# Tuning a nanobody against a Desulfonatronovibrio oxidoreductase

The target is an SgcJ/EcaC family oxidoreductase from Desulfonatronovibrio, possibly one domain of it: MEEKTKVSDRLKEWCQALKSADPENILACYDVHASLLPTLSSRIRRTRPELREYFEFLVQLEPGCTVQDEHVRIYGDIAINSGSYTFHVSKGGDRAAVPARFTFVYRNTGDNWLIVEHHSSLFPDD

The starting binder is a nanobody, numbered sequentially along its chain: QVQLVESGGGLVQAGGSLRLSCAASGSESIIFQRGWYRQAPGKQRELVAAIASGGIKTYADSVKGRFTLSRDNAKNTVYLQMNSLKPEDTAVYYCNVFNGDFYWGQGTQVTVSS

Here is the predicted structure of the unmutated complex.
């Protein structure tokens, strides 16, 4: 299997993990030392407990994700995927869409690509 | 937190037009989506129109081509232009925003007589 396809699959799995509404499923995509710059919070998360706290908030919004664009580049045991996605959130039947842009940085651990850095920013207005 | 002030509802004959507006104030938090829902008596609240970041708009099928959503970011205001109104558009129209949580206006009555 091509390494680019494996990295792209990690993004699909990340979107599936969001739908699971279980923070531990989402955290499993991340290296234990990962950093997260999330769209829905101003606070950068740099520790496992900080990432967990963010995803505990996020799963309350019943999140989903659709990917519009992605571009995978491989540099040895580091991979970068950048592009755009839309978060779909709901609470009590109320729904919102949050278009955003992303960069995921992965490190190959020998048998998996884990997220070491994730930047997600609001898709800008014109 | 976020306060929403709706205006522009009223009574209008079928085929007529109304313009609703909703001004948001209060929180410094970024608003990720703004929109309008409506609820007719005995029915569930339904999405009418919404606008998200990047200017991406969503409309209910029943209003496409008749209703136009626009925004003025400088005034933190969204507008719903409702043309070719039908009796089935009669409802309370609610302004809604999402900034990480959902906020609702008090609602404005729209009544379309035949």
């Amino acid at each position: 299997m091509e390494e680019k396809t494996k990295v792209s699959d990690r993004l699909k799995e990340w979107c599936q993990a969001l739908k699971s509404a279980d923070p531990e499923n989402i955290l499993a995509c991340y290296d234990v030392h990962a950093s997260l710059l999330p769209t829905l919070s101003s606070r950068i998360r740099r520790t496992r407990p900080e990432l967990r706290e963010y995803f505990e908030f996020l799963v309350q919004l019943e999140p989903g994700c659709t990917v519009q664009d992605e571009h995978v580049r491989i540099y040895g045991d580091i991979a970068i995927n950048s592009g755009s996605y839309t978060f779909h959130v709901s609470k009590g039947g109320d729904r919102a869409a949050v278009p955003a842009r992303f960069t995921f940085v992965y490190r190959n651990t020998g048998d998996n690509w884990l997220i070491v850095e994730h930047h997600s920013s609001l898709f800008p207005d014109d | 937190q976020v306060q929403l002030v709706e205006s522009g509802g009223g009574l209008v004959q079928a085929g007529g037009s109304l313009r609703l507006s909703c001004a948001a104030s209060g929180s410094e938090s970024i608003i990720f989506q703004r929109g309008w829902y409506r609820q007719a008596p005995g029915k569930q609240r339904e999405l009418v129109a919404a606008i998200a970041s990047g200017g991406i708009k969503t409309y209910a099928d029943s209003v496409k081509g008749r209703f136009t959503l626009s925004r003025d970011n400088a005034k933190n205001t969204v507008y719903l232009q409702m043309n070719s109104l039908k009796p089935e558009d009669t409802a309370v129209y609610y302004c809604n925003v999402f900034n990480g949580d959902f906020y609702w206006g008090q609602g404005t009555q729209v009544t379309v007589s035949s």

The site centers on the target's strand residues V89 to K91 and D94 to P99. Nearby are L40 in a loop, helical F57 and L61, and the tail from L122 to D125. The nanobody meets this surface with all three CDRs and some framework residues.

Every structure and outcome here is a prediction, with no measured affinity behind it. Each step makes swaps in the reference, the best design so far, and is compared with it.

## Step 1: S53A/F102Y

In the binder's CDR2, S53 hydrogen-bonds to the backbone of target P99 and touches L122. F102, in CDR3, lies against target K91 and D94 to A96.

The pair is predicted to be severely damaging, and the starting design remains the reference. No reliable pose emerges. Alanine removes a hydroxyl and tyrosine adds one, and either could be responsible.

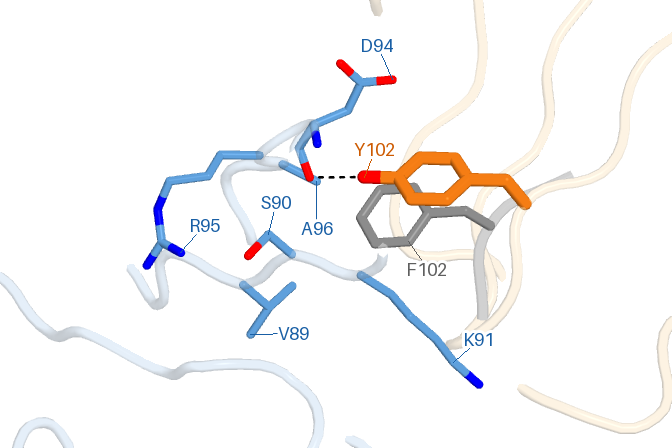
F102Y beside target V89 to K91 and D94 to A96, with the old side chain gray, the new one orange and target residues blue. These views use one predicted model apiece and draw its polar contacts as dashes; the description keeps to bonds found in a majority of the models.

## Step 2: G100L/F102W

Both swaps are in CDR3. G100 only grazes target F57 and L61, while F102 rests on K91 and D94 to A96.

The variant ranks higher and becomes the reference. L100 packs against target L40 and F57. W102 keeps the old contacts, adds L61, V89 and S90, and hydrogen-bonds to the R95 backbone, as its ring NH allows. In the framework, W104 loses its hydrogen bond to target D94, while Y37 gains contact with that residue. Covering more hydrophobic surface probably helps, though the two swaps share the credit.

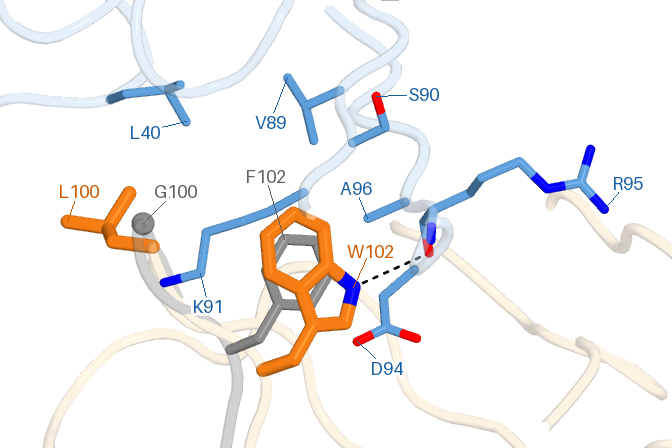
F102W and G100L with target L40, V89 to K91 and D94 to A96.

## Step 3: Q33I/L100F

Q33, in CDR1, hydrogen-bonds to the backbone of target R95 and A97 and touches A96. L100 sits on target L40 and F57.

This design scores far below the reference and cannot be placed with confidence. Isoleucine has no amide to offer the strand's exposed backbone, and phenylalanine may be too bulky for the leucine's spot.

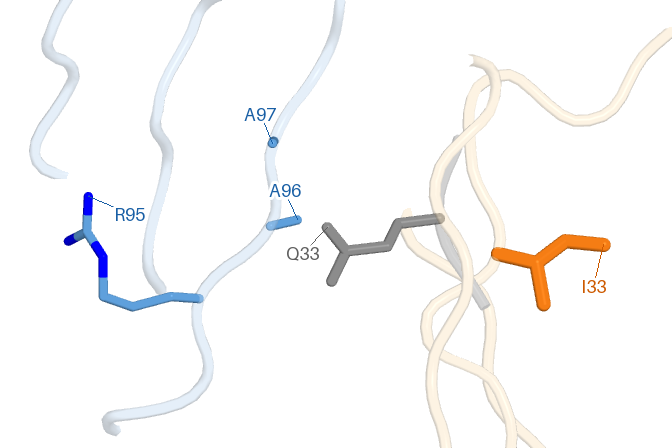
Q33I next to target R95, A96 and A97.

## Step 4: S53M/G54I/W102Q

Binder S53 bonds to the backbone of target P99 and F123, and the G54 backbone bonds to D125. W102 spans target L61, V89 to K91 and D94 to A96.

The trio is computed to be strongly unfavorable, with no dependable pose. Two large side chains may crowd the CDR2 turn, while glutamine gives up tryptophan's broad face.

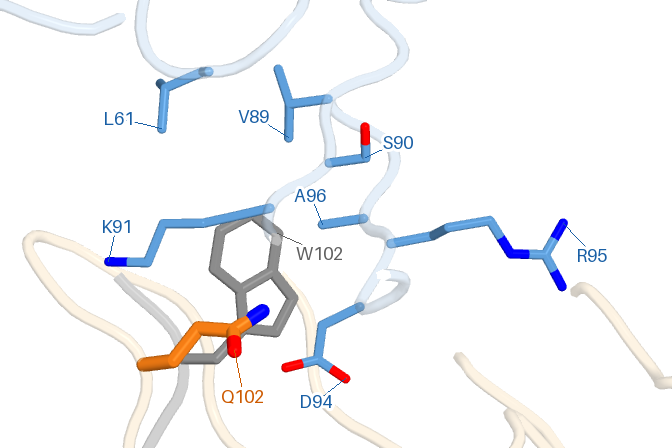
W102Q, laid onto the earlier design's pose, with target L61, V89 to K91 and D94 to A96.

## Step 5: F32L/L100A

F32, in CDR1, touches target L40, V98 and L122. L100 meets L40 too, along with F57.

The variant ranks lower and is set aside. L32 retains only L122, and A100 only F57. Binder I30 picks up target L122 as S53 lets go of it. Neither smaller side chain reaches L40, so thinner hydrophobic packing is the likely cost.

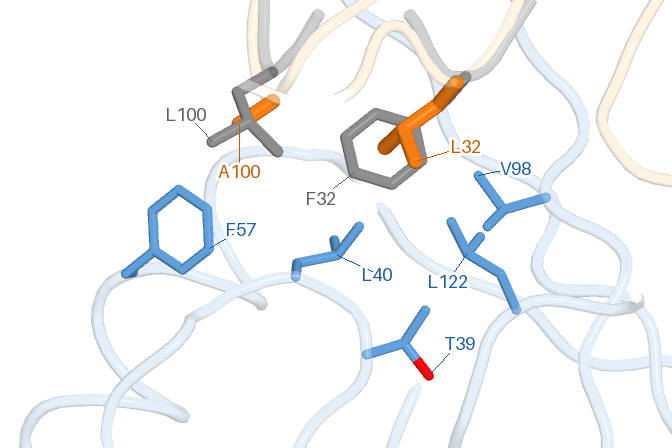
F32L and L100A among target T39, L40, F57, V98 and L122.

## Step 6: G54P/F98W

G54 bonds through its backbone to target D125. F98, in CDR3, packs against target V89, A96 and V98.

The result ranks much worse, although both new residues make contacts. P54 touches target P99, F123 and D125, and W98 adds L61. But proline has no backbone NH, and the bond to D125 disappears. Binder S53 also loses its P99 bond and L122 contact, and D101 its salt bridge to target K91. The added packing apparently cannot make up for the disturbance.

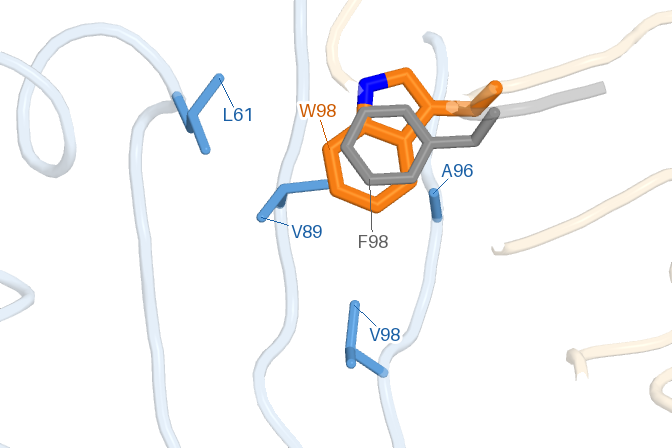
F98W with target L61, V89, A96 and V98.

## Step 7: Q33V/A52D

Q33 bonds to the backbone of target R95 and A97, and A52 in CDR2 rests on target P99.

These swaps are predicted to be very damaging, leaving the pose uncertain. Valine cannot make glutamine's side-chain hydrogen bonds, and aspartate would put a charge against a nonpolar proline ring. Either might be enough.

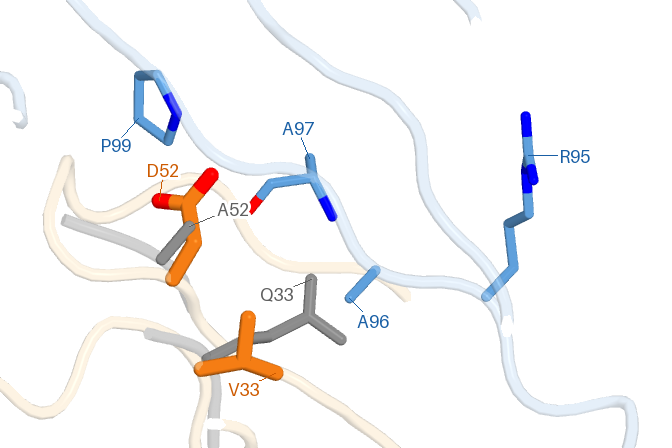
Q33V and A52D near target R95, A96, A97 and P99.

## Step 8: F32Y/I56F

F32 sits among target L40, V98 and L122. I56, in CDR2, touches only target P99.

This design scores above the reference and replaces it. Y32 keeps the same partners, while F56 contacts both P99 and F123. Aromatic rings pack well against proline and each other, which may explain the gain even though binder S53 loses its bond to P99.

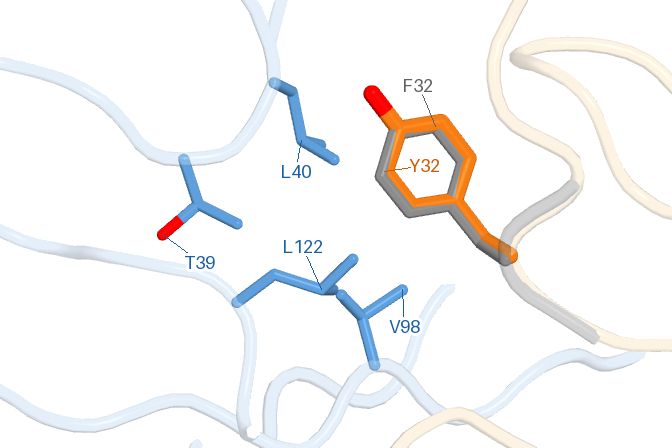
F32Y with target T39, L40, V98 and L122.

## Step 9: I30L/F98H

I30, in CDR1, makes only glancing contact with target L122. F98 lies against target L61, V89, A96 and V98.

The variant ranks far lower, and no convincing complex forms in the model. A polar histidine seems a poor match for that hydrophobic cluster, though I30L may contribute.

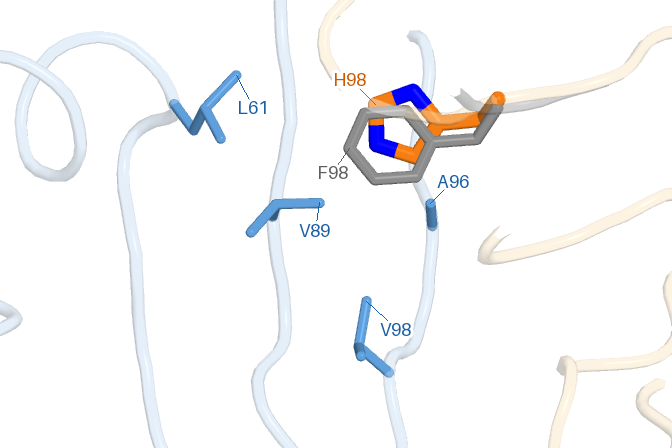
F98H, laid onto the earlier design's pose, with target L61, V89, A96 and V98.

## Step 10: Y32H/G54L/F56A

Y32 contacts target L40, V98 and L122, G54 bonds to D125, and F56 covers P99 and F123.

The combination is computed to be highly unfavorable, and its placement is unreliable. It plausibly weakens two hydrophobic contacts while adding bulk to the CDR2 turn.

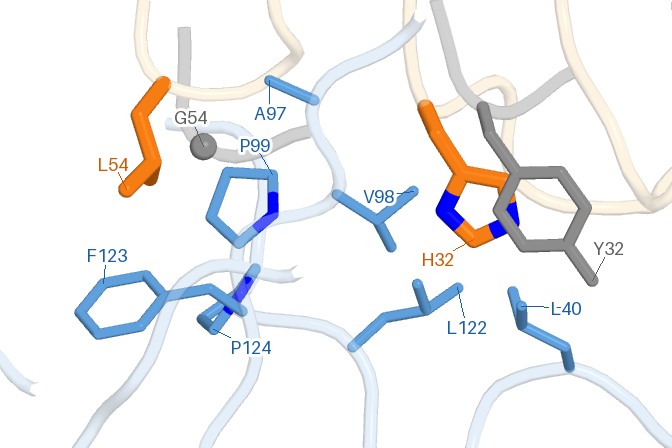
Y32H and G54L with target L40, A97 to P99 and L122 to P124.

## Step 11: Y32F/F56Y

Y32 packs against target L40, V98 and L122, and F56 against P99 and F123.

The pair is predicted to be tolerated, ranking about level, so the reference stays. F32 keeps the same neighbors. Y56 holds P99 but trades F123 for A97, and binder S53 gains bonds to the backbone of target P99 and F123. At both positions, the ring seems to matter more than the hydroxyl.

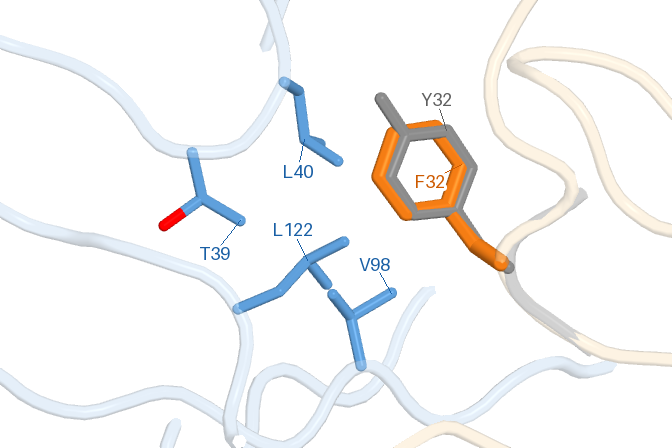
Y32F with target T39, L40, V98 and L122.

## Step 12: Y32F/L100G

Y32 and L100 share target L40, with the first also touching V98 and L122 and the second F57.

This variant scores below the reference. F32 preserves its position's contacts, but G100 loses L40 and F57 and just brushes L61. Since Y32F was part of a neutral pair in step 11, the missing leucine is the likelier cause.

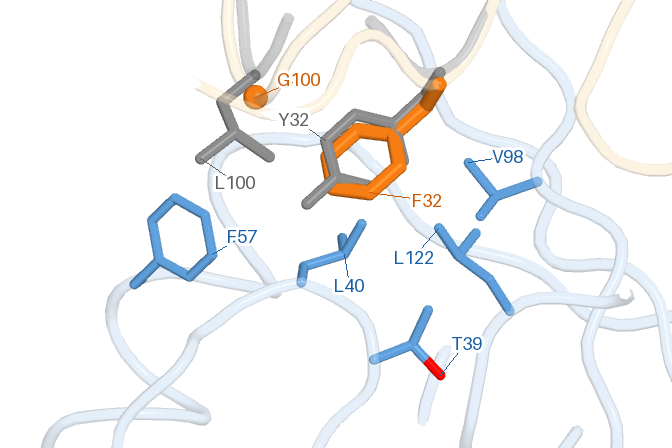
Y32F and L100G with target T39, L40, F57, V98 and L122.

## Step 13: Q33M/F56T/W102Q

Q33 bonds to the backbone of target R95 and A97, F56 covers P99 and F123, and W102 lies along V89 to K91 and D94 to A96.

The design ranks far worse and yields no trustworthy pose. It sheds an amide at 33 and two aromatic rings at once, so the loss cannot be pinned on one swap.

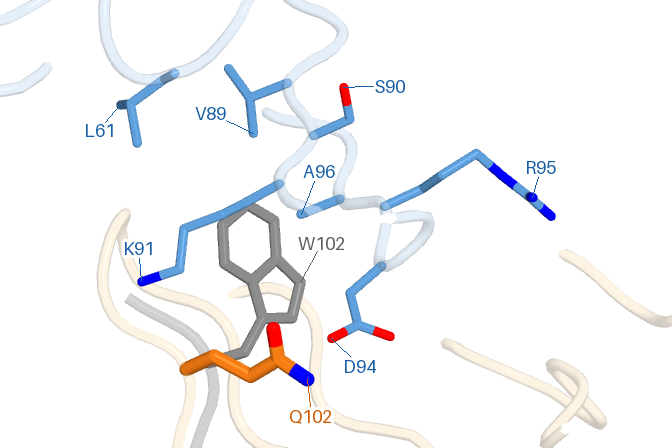
W102Q, laid onto the earlier design's pose, beside target L61, V89 to K91 and D94 to A96.

## Step 14: A52Y/G55A/D101E

In CDR2, A52 touches target P99 and G55 hardly reaches D125. In CDR3, D101 forms a salt bridge with target K91.

The set is predicted to be advantageous and becomes the reference. Y52 packs on target A97 and P99, the A55 backbone bonds to D125, and S53 regains its bond to P99. E101 has no stable partner. Binder Q33 and Y37 lose their bonds to the R95 backbone, and framework R45 loses its salt bridge to target D94. A closer CDR2 fit seems to outweigh these losses, though no swap is tested alone.

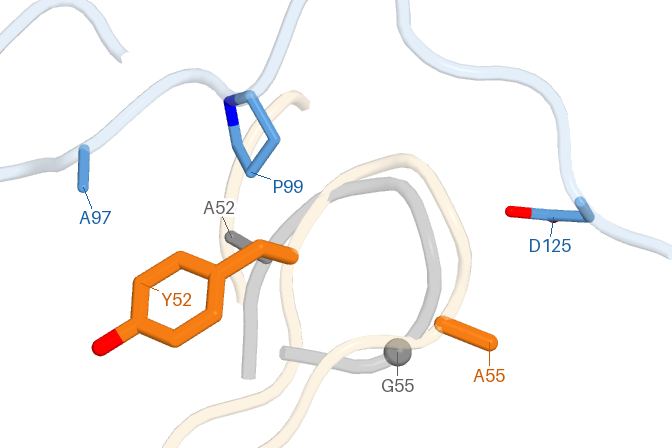
A52Y and G55A with target A97, P99 and D125.

## Step 15: G54K/L100I

The G54 backbone now bonds to both the backbone of target F123 and to D125. L100 rests on target L40 and F57.

The variant scores well below the reference, by a large margin. I100 keeps the leucine's partners. K54 holds D125 and reaches target D126, with a bond to its backbone, but drops F123. Binder S53 shifts from P99 and L122 toward D125, and A55 loses its D125 bond. This suggests that lysine unsettles the turn, although isoleucine's different shape could also count.

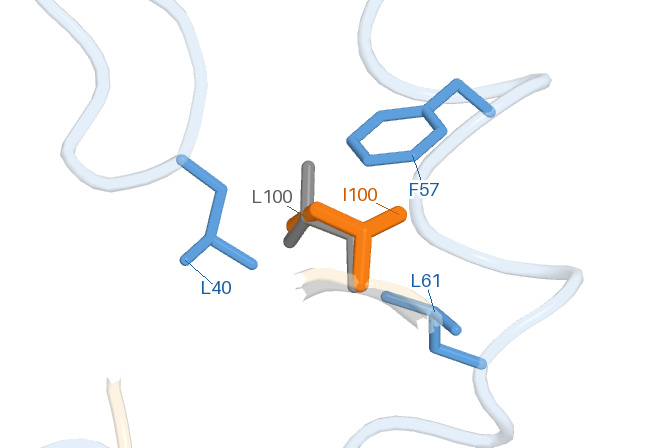
L100I with target L40, F57 and L61.

## Step 16: Y32F/S53L/W102K

Y32 touches target L40, V98 and L122, while S53 bonds to the P99 backbone and also touches L122. W102 covers target L61, V89 to K91 and D94 to A96.

The trio is computed to be very unfavorable, with no credible pose. Y32F preserved its contacts earlier, so suspicion falls on the other two. Leucine lacks serine's hydroxyl, and lysine replaces a broad ring with a positive charge near target K91 and R95.

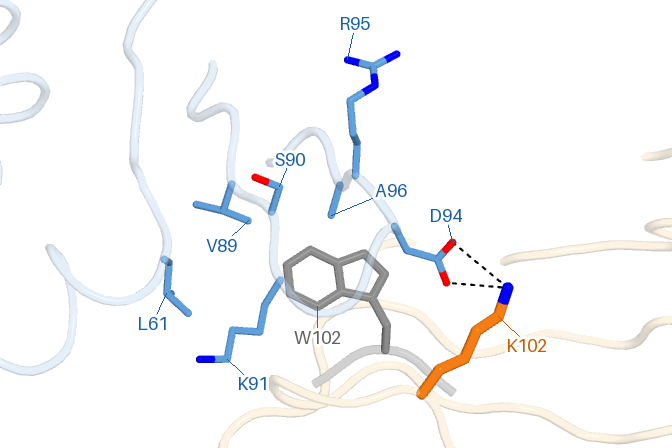
W102K with target L61, V89 to K91 and D94 to A96.

## What this target wants

The best design comes from step 14 and carries F32Y/A52Y/G55A/I56F/G100L/D101E/F102W. It ranks far above the start, and its interface is predicted with confidence.

Its sequence is: QVQLVESGGGLVQAGGSLRLSCAASGSESIIYQRGWYRQAPGKQRELVAAIYSGAFKTYADSVKGRFTLSRDNAKNTVYLQMNSLKPEDTAVYYCNVFNLEWYWGQGTQVTVSS

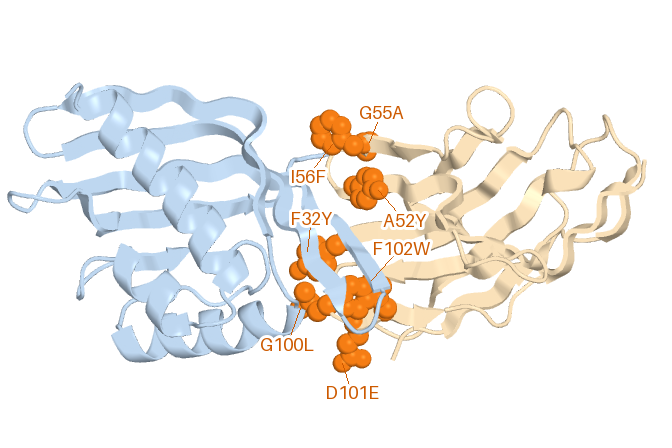
The whole final complex, with the target pale blue, the binder pale orange and side chains that differ from the start as orange spheres.

Because swaps always came in groups, the preferences at single positions are inferences. The predictions favor broad hydrophobic coverage: tryptophan at binder 102 along target V89 to A96, phenylalanine at 98 against V89 and A96, and leucine at 100 on L40 and F57. Phenylalanine or tyrosine suits both 32, among target L40, V98 and L122, and 56, on P99. Tyrosine at 52 fits over A97 and P99.

They also favor keeping binder Q33 against the target's A97 backbone, and a compact S53, G54, A55 turn that bonds to P99, F123 and D125, with framework R71 forming a salt bridge to D125. The salt bridges to target K91 and D94 appear dispensable.

Every design that replaced Q33, S53, G54 or F98 ranked far lower, so those are best left alone. The predictions likewise argue against shrinking L100 or trading the aromatic rings at 32, 56 and 102 for smaller or more polar side chains.